# A nanobody interface on an archaeal YcfA family protein

An arginine projecting from a helix marked one end of the site on the target, a YcfA family protein from Archaea. The starting nanobody met it with both a salt bridge and a backbone hydrogen bond from CDR2, while CDR3 reached across a helical face to the strands and loop beyond.

Target sequence: MWTALSKIPLLSALKVIKTLSAFGYEPIRRTGSHIHLLHPETKRLVTVQNHPGIAIGTLISILIQADIERKDFLSHLK

Starting nanobody sequence: EVQLVESGGGLVQPGRSLTLSCAASGFTISNDVMGWYRQAPGKQRELVAAIYGSRTDYADSVKGRFTISRDNAKNSIYLQMNSLRPEDTALYYCARLDSETGSEEDLVWGQGTQVTVSS

Folding the sequences together gives this model.
Amino acid sequence: MWTALSKIPLLSALKVIKTLSAFGYEPIRRTGSHIHLLHPETKRLVTVQNHPGIAIGTLISILIQADIERKDFLSHLK
Amino acid sequence: EVQLVESGGGLVQPGRSLTLSCAASGFTISNDVMGWYRQAPGKQRELVAAIYGSRTDYADSVKGRFTISRDNAKNSIYLQMNSLRPEDTALYYCARLDSETGSEEDLVWGQGTQVTVSS
Repeated sequence: MWTALSKIPLLSALKVIKTLSAFGYEPIRRTGSHIHLLHPETKRLVTVQNHPGIAIGTLISILIQADIERKDFLSHLK
Repeated sequence: EVQLVESGGGLVQPGRSLTLSCAASGFTISNDVMGWYRQAPGKQRELVAAIYGSRTDYADSVKGRFTISRDNAKNSIYLQMNSLRPEDTALYYCARLDSETGSEEDLVWGQGTQVTVSS
């Protein structure tokens, strides 16, 4: 639900990465300001920009690449 | 030079349909997350649809009425808008959602195409 995403504060890269770990993504490499995560079973790679406030569009891009539903991601935010 | 050019906007009556087009140049869209934003007067810009490969996602307000699609041969994305409502009145922007820094200021945007739904 994009409306719910637009109502929360922008998430830091660390928060996004921590939440992605609940979906099986593991950080495997850093390239400058980019943190690369791999899902070891699906072999999907996702890149998270190391930014203190990830733009909503960028977050949606990360989730769609990771094949994660927005509502499921939101339910795992701490 | 990366550029996005939107087209297909217009004035239509409620319940009618429009197809928006976005032609990309300077990059190949097949490997990027692309999307459509809209901004109504006095409101914040909102992401309404996104596409990556065969995966799509939509804002709840347009789900079931709008369909995003991609034509890699034409390096273009489209937005099919059905059952249009006055609330859909906005300037529609094509965007590449893959920001280099994660910041909204680094997103690539087109100039926008106006859609007006009025009886």

All structures and binding effects described here were computed, and none was measured. Residues are numbered sequentially along each chain, without an antibody numbering scheme. Every substitution was made in the binder, on the best design so far, termed the baseline.

## CDR2 on the helix and CDR3 at the loop

The first design combined p.Tyr52His and p.Arg55Glu in CDR2. Tyr52 had rested on target Ile64 and Gln65, while Arg55 had contacted Ile64, bonded to the Gln65 backbone and formed a salt bridge with target Asp67. Carrying both substitutions, the binder was predicted to be impaired in binding relative to the baseline. It could not be placed reliably on the target. A glutamate facing Asp67 would plausibly turn attraction into repulsion, although the two effects were not separated.

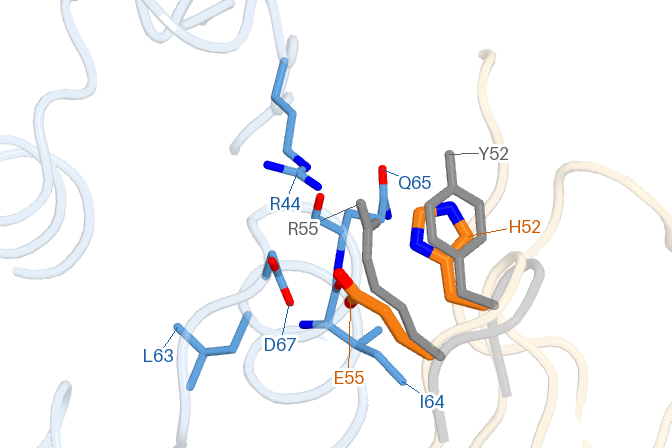
Substitutions p.Arg55Glu and p.Tyr52His overlaid on the earlier pose near target Arg44, Ile64, Gln65 and Asp67, with old side chains gray, new ones orange and target residues blue. In every panel, a dashed line is a polar contact in that particular model; the text goes by what most predictions agree on, which may be fewer bonds.

The next design paired p.Tyr52Asn with p.Gly102Asp, replacing the same tyrosine and a CDR3 glycine that had shared a backbone hydrogen bond with target Ala55. According to the structural model, the pair decreased binding to the target. No dependable arrangement emerged, so contacts could not show which substitution was responsible.

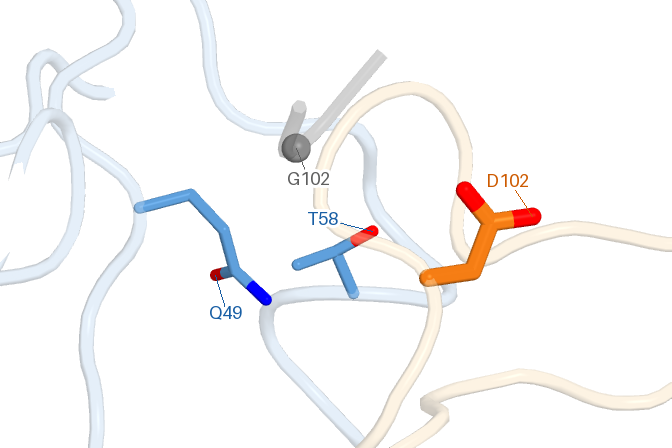
Substitution p.Gly102Asp overlaid on the earlier pose, beside target Gln49 and Thr58.

The glycine bonded to target Ala55 was then changed alone, by p.Gly102Ile. Once this was introduced, the nanobody was predicted to bind about as tightly as before, and the baseline stood. Ile102 lay against target Gln49 and His51, but CDR3 lost hydrogen bonds to target Ser61, Gln49 and His34. New packing may have offset the lost polar contacts.

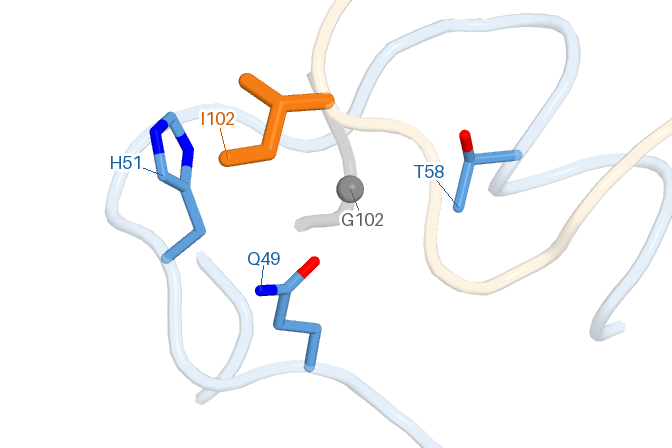
Substitution p.Gly102Ile with target Gln49, His51 and Thr58.

Substitution p.Tyr52Gly removed the ring that had covered target Ile64 and Gln65. With it engineered into the binder, the target was expected to find a tighter partner, and this design became the baseline. Gly52 only grazed Ile64. Binder Asp57 gained packing against target Arg70, binder Arg55 no longer sat near the like charge of target Arg44, and binder Val33 lost contact with Gln65. Removing the side chain may have let CDR2 settle more comfortably, helped by the backbone freedom of glycine.

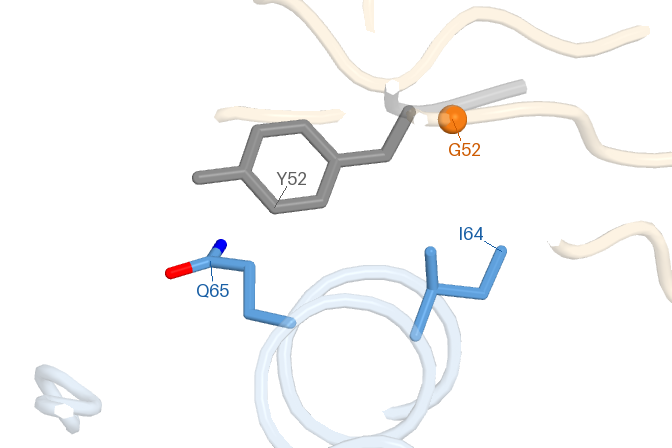
Substitution p.Tyr52Gly with target Ile64 and Gln65.

## Charged and polar positions around the helical face

In CDR3, p.Glu104Trp replaced a glutamate that had leaned on target Ala55. Against the new baseline, it lowered predicted affinity sharply. The complex had no trustworthy geometry, but a rigid indole may have been too bulky where the target's loop entered the helix.

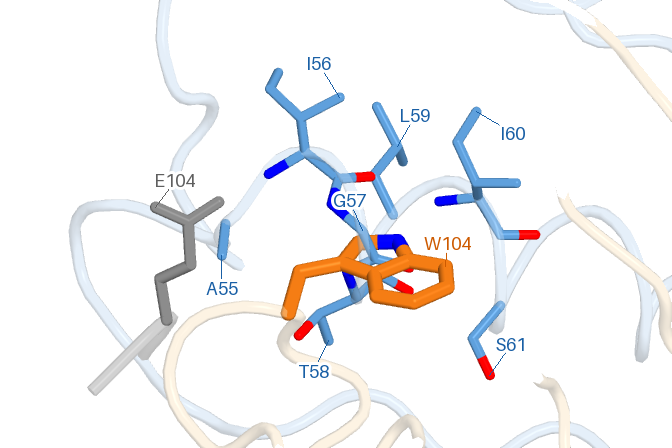
Substitution p.Glu104Trp overlaid on the earlier pose, along target Ala55 to Ser61.

Substitution p.Arg55Phe exchanged the CDR2 arginine that had touched target Ile64 and paired with Asp67. Carrying it, the binder was severely impaired in modelled binding and had no well-defined placement. Phenylalanine could offer hydrophobic surface to the isoleucine but no charge to the aspartate, suggesting that the salt bridge or the flexible reach of arginine mattered.

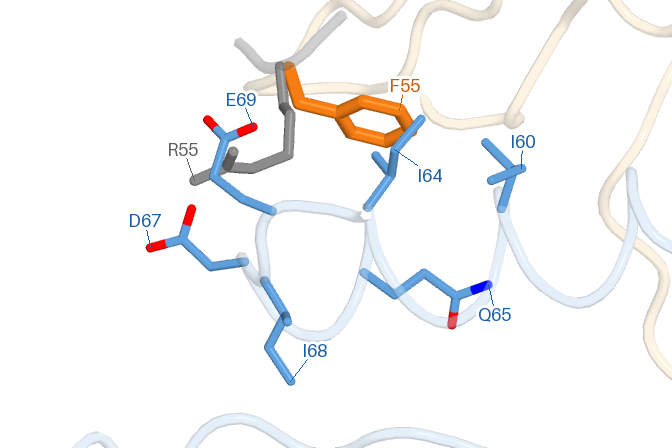
Substitution p.Arg55Phe overlaid on the earlier pose, near target Ile64, Asp67 and Ile68.

Another design joined p.Val33Tyr in CDR1 with p.Gly102Phe. Val33 had sat against target Ser61 and Ile64, and Gly102 had bonded to the target Ala55 backbone. The structural model indicated decreased binding and gave no reliable docking geometry. Since position 102 had tolerated isoleucine, crowding of the helix by Tyr33 was a reasonable but unproven explanation.

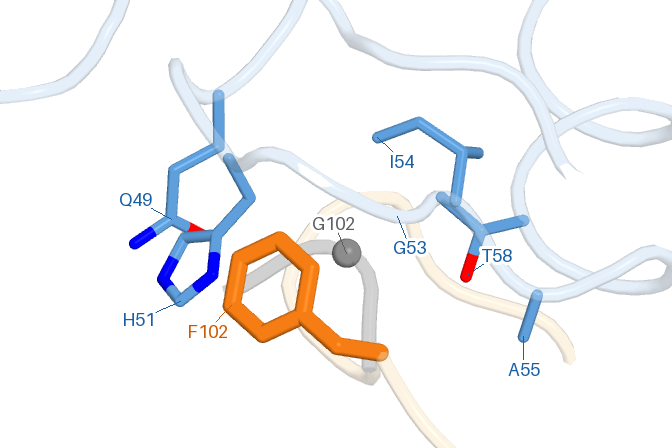
Substitution p.Gly102Phe with target Gln49, His51, Ala55 and Thr58.

Substitution p.Ser99Thr added a methyl group to a CDR3 residue with a backbone hydrogen bond to target Gln49. Once it was introduced, computed binding became neither appreciably tighter nor weaker, and serine was retained. Thr99 kept the bond, as might be expected of a main-chain interaction.

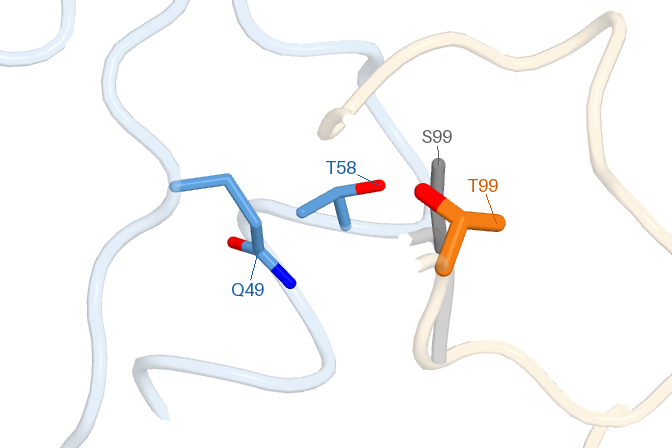
Substitution p.Ser99Thr with target Gln49 and Thr58.

Substitutions p.Arg55Ile and p.Asp98Thr together replaced the salt-bridge partner of target Asp67 and a CDR3 aspartate hydrogen-bonded to target Ser61. With both built in, the target was predicted to find the binder a looser partner. The binding geometry was uncertain. Loss of the positive charge would agree with the earlier substitutions of Arg55, though Thr98 may have contributed.

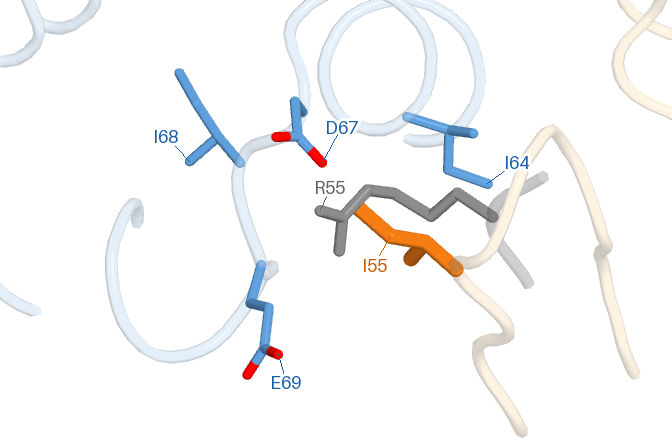
Substitution p.Arg55Ile with target Ile64, Asp67, Ile68 and Glu69.

## The CDR3 tip and the helix contacts

At the tip of CDR3, p.Thr101Pro replaced a threonine that had only brushed target Gln49 and His51. It kept predicted affinity near baseline and was not adopted. The binder shifted, with Pro101 nestling against target Gln49, His51 and Ile54, and Arg55 reaching target Ile68. CDR3 lost hydrogen bonds to target Ser61 and Gln49, gained one to Thr58 and rearranged its bond to His34. These changes apparently balanced out.

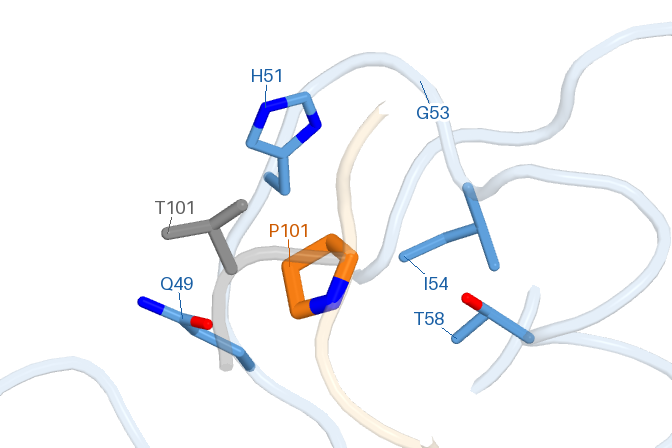
Substitution p.Thr101Pro with target Gln49, His51, Ile54 and Thr58.

Nearby, p.Ser103Phe enlarged a residue in marginal contact with target His51 and Ala55. Carrying it, the binder was essentially unchanged in modelled binding, and the baseline was kept. Phe103 packed against His51, and binder Gly102 gained a backbone hydrogen bond to target Gln49. The contacts did not explain why these additions brought no benefit.

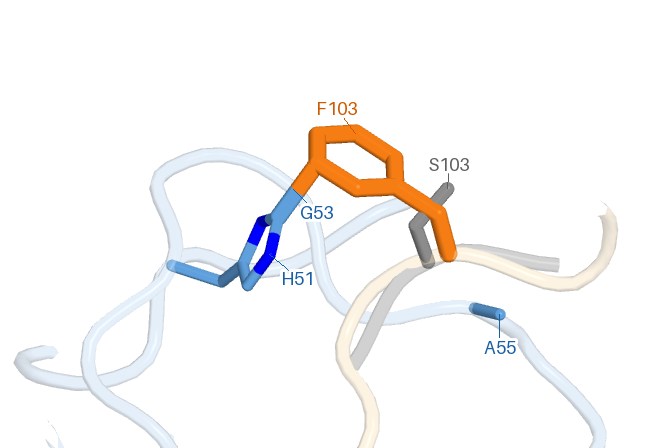
Substitution p.Ser103Phe with target His51, Gly53 and Ala55.

Substitution p.Val33Thr placed a hydroxyl where the CDR1 valine had met target Ser61 and Ile64. According to the model, it left binding largely unaffected, so valine stayed. Thr33 touched and hydrogen-bonded to Ser61 but no longer packed against Ile64. A side chain of similar shape seemed to trade a hydrophobic contact for a polar one evenly.

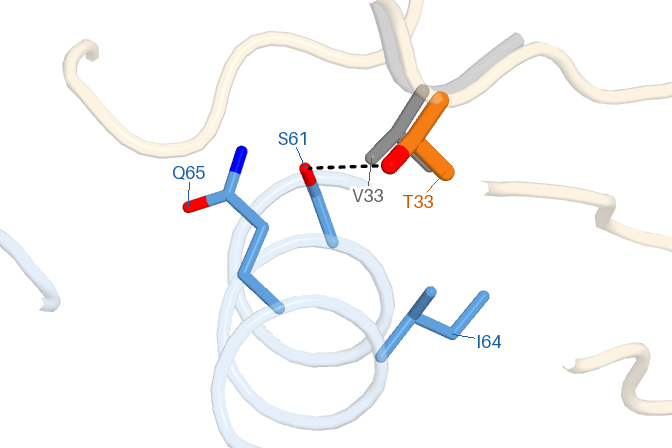
Substitution p.Val33Thr with target Ser61, Ile64 and Gln65.

In CDR2, p.Asp57Met replaced the aspartate that had lain against target Arg70 in a salt bridge. Once it was introduced, the nanobody became a weaker binder in the prediction, without a convincing bound arrangement. The likely cost was the missing counter-charge to the arginine.

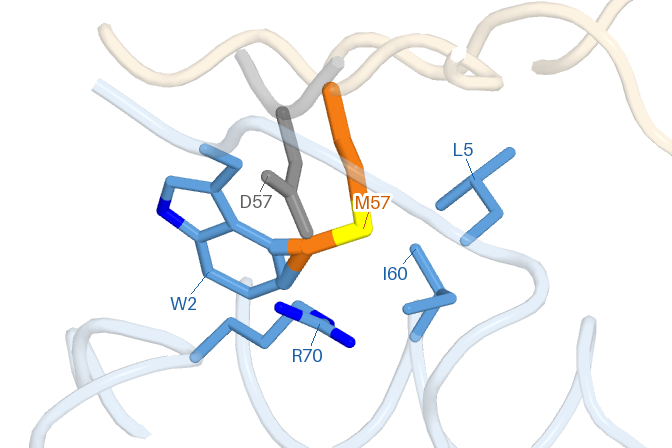
Substitution p.Asp57Met with target Trp2, Leu5, Ile60 and Arg70.

Substitution p.Thr101Ala shortened the threonine that had skimmed target Gln49 and His51. With alanine engineered in, the target was expected to find a tighter partner, and the design became the baseline. Ala101 made a backbone hydrogen bond to target Thr58. Binder Ser99 moved its backbone bond from target Gln49 to Ser61 and packed against Ser61 and Ile62, while binder Asp98 lost its bond to Ser61. A small residue without the constraint of proline may have let the loop lie closer along the helix.

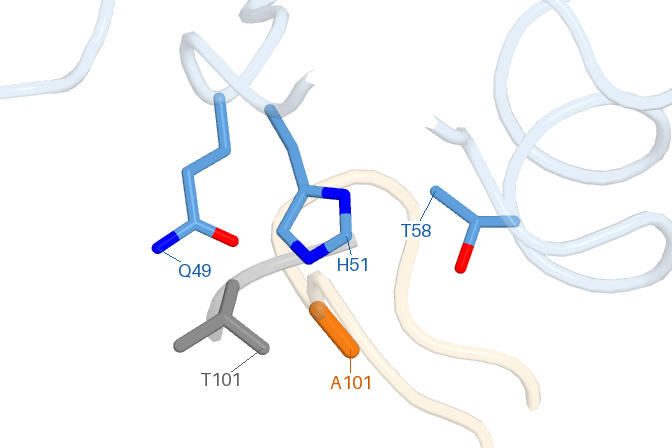
Substitution p.Thr101Ala with target Gln49, His51 and Thr58.

## The two flanks of the site

Substitutions p.Gly102Arg and p.Glu104Asp were made together. In this baseline, Gly102 had a backbone hydrogen bond to target Gln49, and Glu104 rested on target Ala55. Relative to the baseline, the pair raised predicted affinity, and both were carried forward. Arg102 lay against target His51, while Asp104 lightly touched target Ala55, Gly57 and Thr58. Binder Leu97 gained packing with target Ile60, and binder Glu100 a hydrogen bond to target His34. Either arginine packing on the imidazole or a shorter acid beside the helix could have helped, but neither was tested alone.

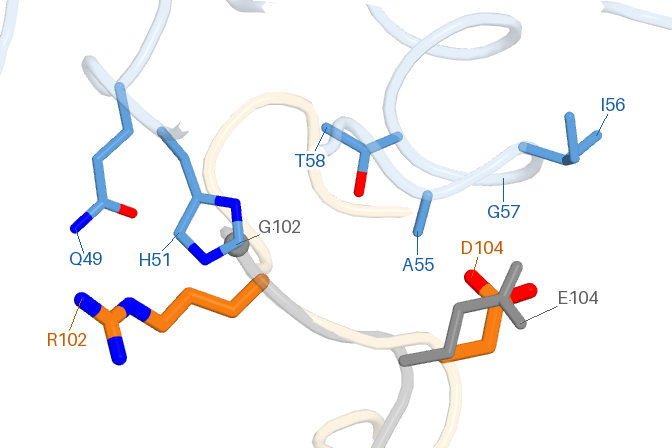
Substitutions p.Gly102Arg and p.Glu104Asp with target Gln49, His51, Ala55, Gly57 and Thr58.

Substitution p.Asp57Trp put an aromatic ring in place of the acid paired with target Arg70. Carrying it, the binder was impaired in computed binding. Trp57 packed against target Ile60 and Arg70, and binder Asp60 took up a salt bridge to that arginine. However, binder Tyr58 lost its backbone bond to Arg70, and binder Leu47 and Ala59 parted from target Leu5. Together with the methionine result, this suggested that hydrophobic bulk was a poor replacement for a short acid here.

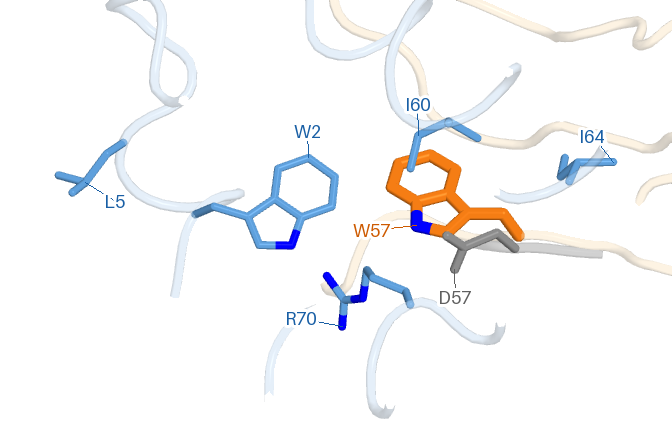
Substitution p.Asp57Trp with target Trp2, Leu5, Ile60 and Arg70.

Within CDR3, p.Glu100Thr was combined with p.Leu107Phe. Glu100 had contacted target His34 and Thr47, hydrogen-bonding to the histidine, whereas Leu107 had no consistent target contact. According to the structural model, the pair increased binding, and both were kept. Thr100 preserved the packing without the hydrogen bond, and Phe107 reached target Gly57. Binder Leu97 gained a backbone bond to target Ser61 and left target Ile60, which binder Asp57 now touched, while the contacts with target Leu5 disappeared. A helical glycine exposes a flat patch that may suit an aromatic ring, but the credit could not be divided between the substitutions.

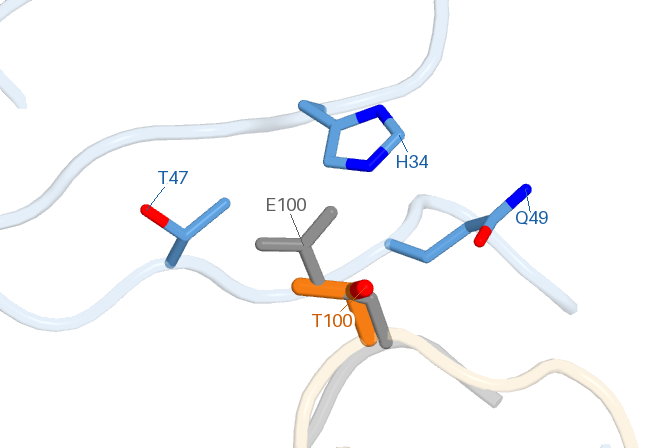
Substitution p.Glu100Thr with target His34, Thr47 and Gln49.

## The interface as a whole

This last design was the best overall, carrying p.Tyr52Gly, p.Glu100Thr, p.Thr101Ala, p.Gly102Arg, p.Glu104Asp and p.Leu107Phe. Its predicted binding was far better than that of the starting nanobody, and its interface was modelled with moderate confidence.

Final nanobody sequence: EVQLVESGGGLVQPGRSLTLSCAASGFTISNDVMGWYRQAPGKQRELVAAIGGSRTDYADSVKGRFTISRDNAKNSIYLQMNSLRPEDTALYYCARLDSTARSDEDFVWGQGTQVTVSS

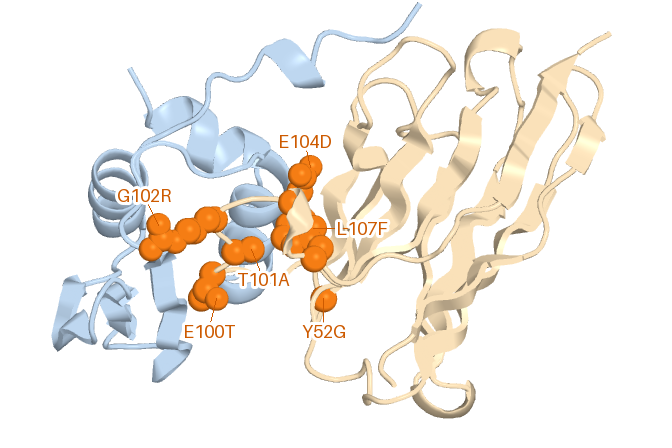
The whole final complex, with the target pale blue, the binder pale orange and side chains differing from the start shown as orange spheres.

The predictions favored complementary charges in CDR2, with binder Arg55 facing target Asp67 and binder Asp57 facing target Arg70, supported by binder Asp60 and the Tyr58 backbone. Along the helix they favored compact binder residues: glycine at 52, valine or threonine at 33, and alanine at 101, with CDR3 backbone hydrogen bonds to target Thr58 and Ser61. They also favored binder Arg102 against target His51 together with Asp104, and binder Phe107 over target Gly57 together with Thr100 on the strands, although each pair was supported only as a unit.

The modelled results argued against removing the charge at binder position 55 or 57, against tryptophan at 104 and, less certainly, against tyrosine at 33. Extra hydrophobic packing near target His51 brought no predicted gain by itself. Overall, the predictions favored a binder that kept its salt bridges and had room to lay its loops along the helix.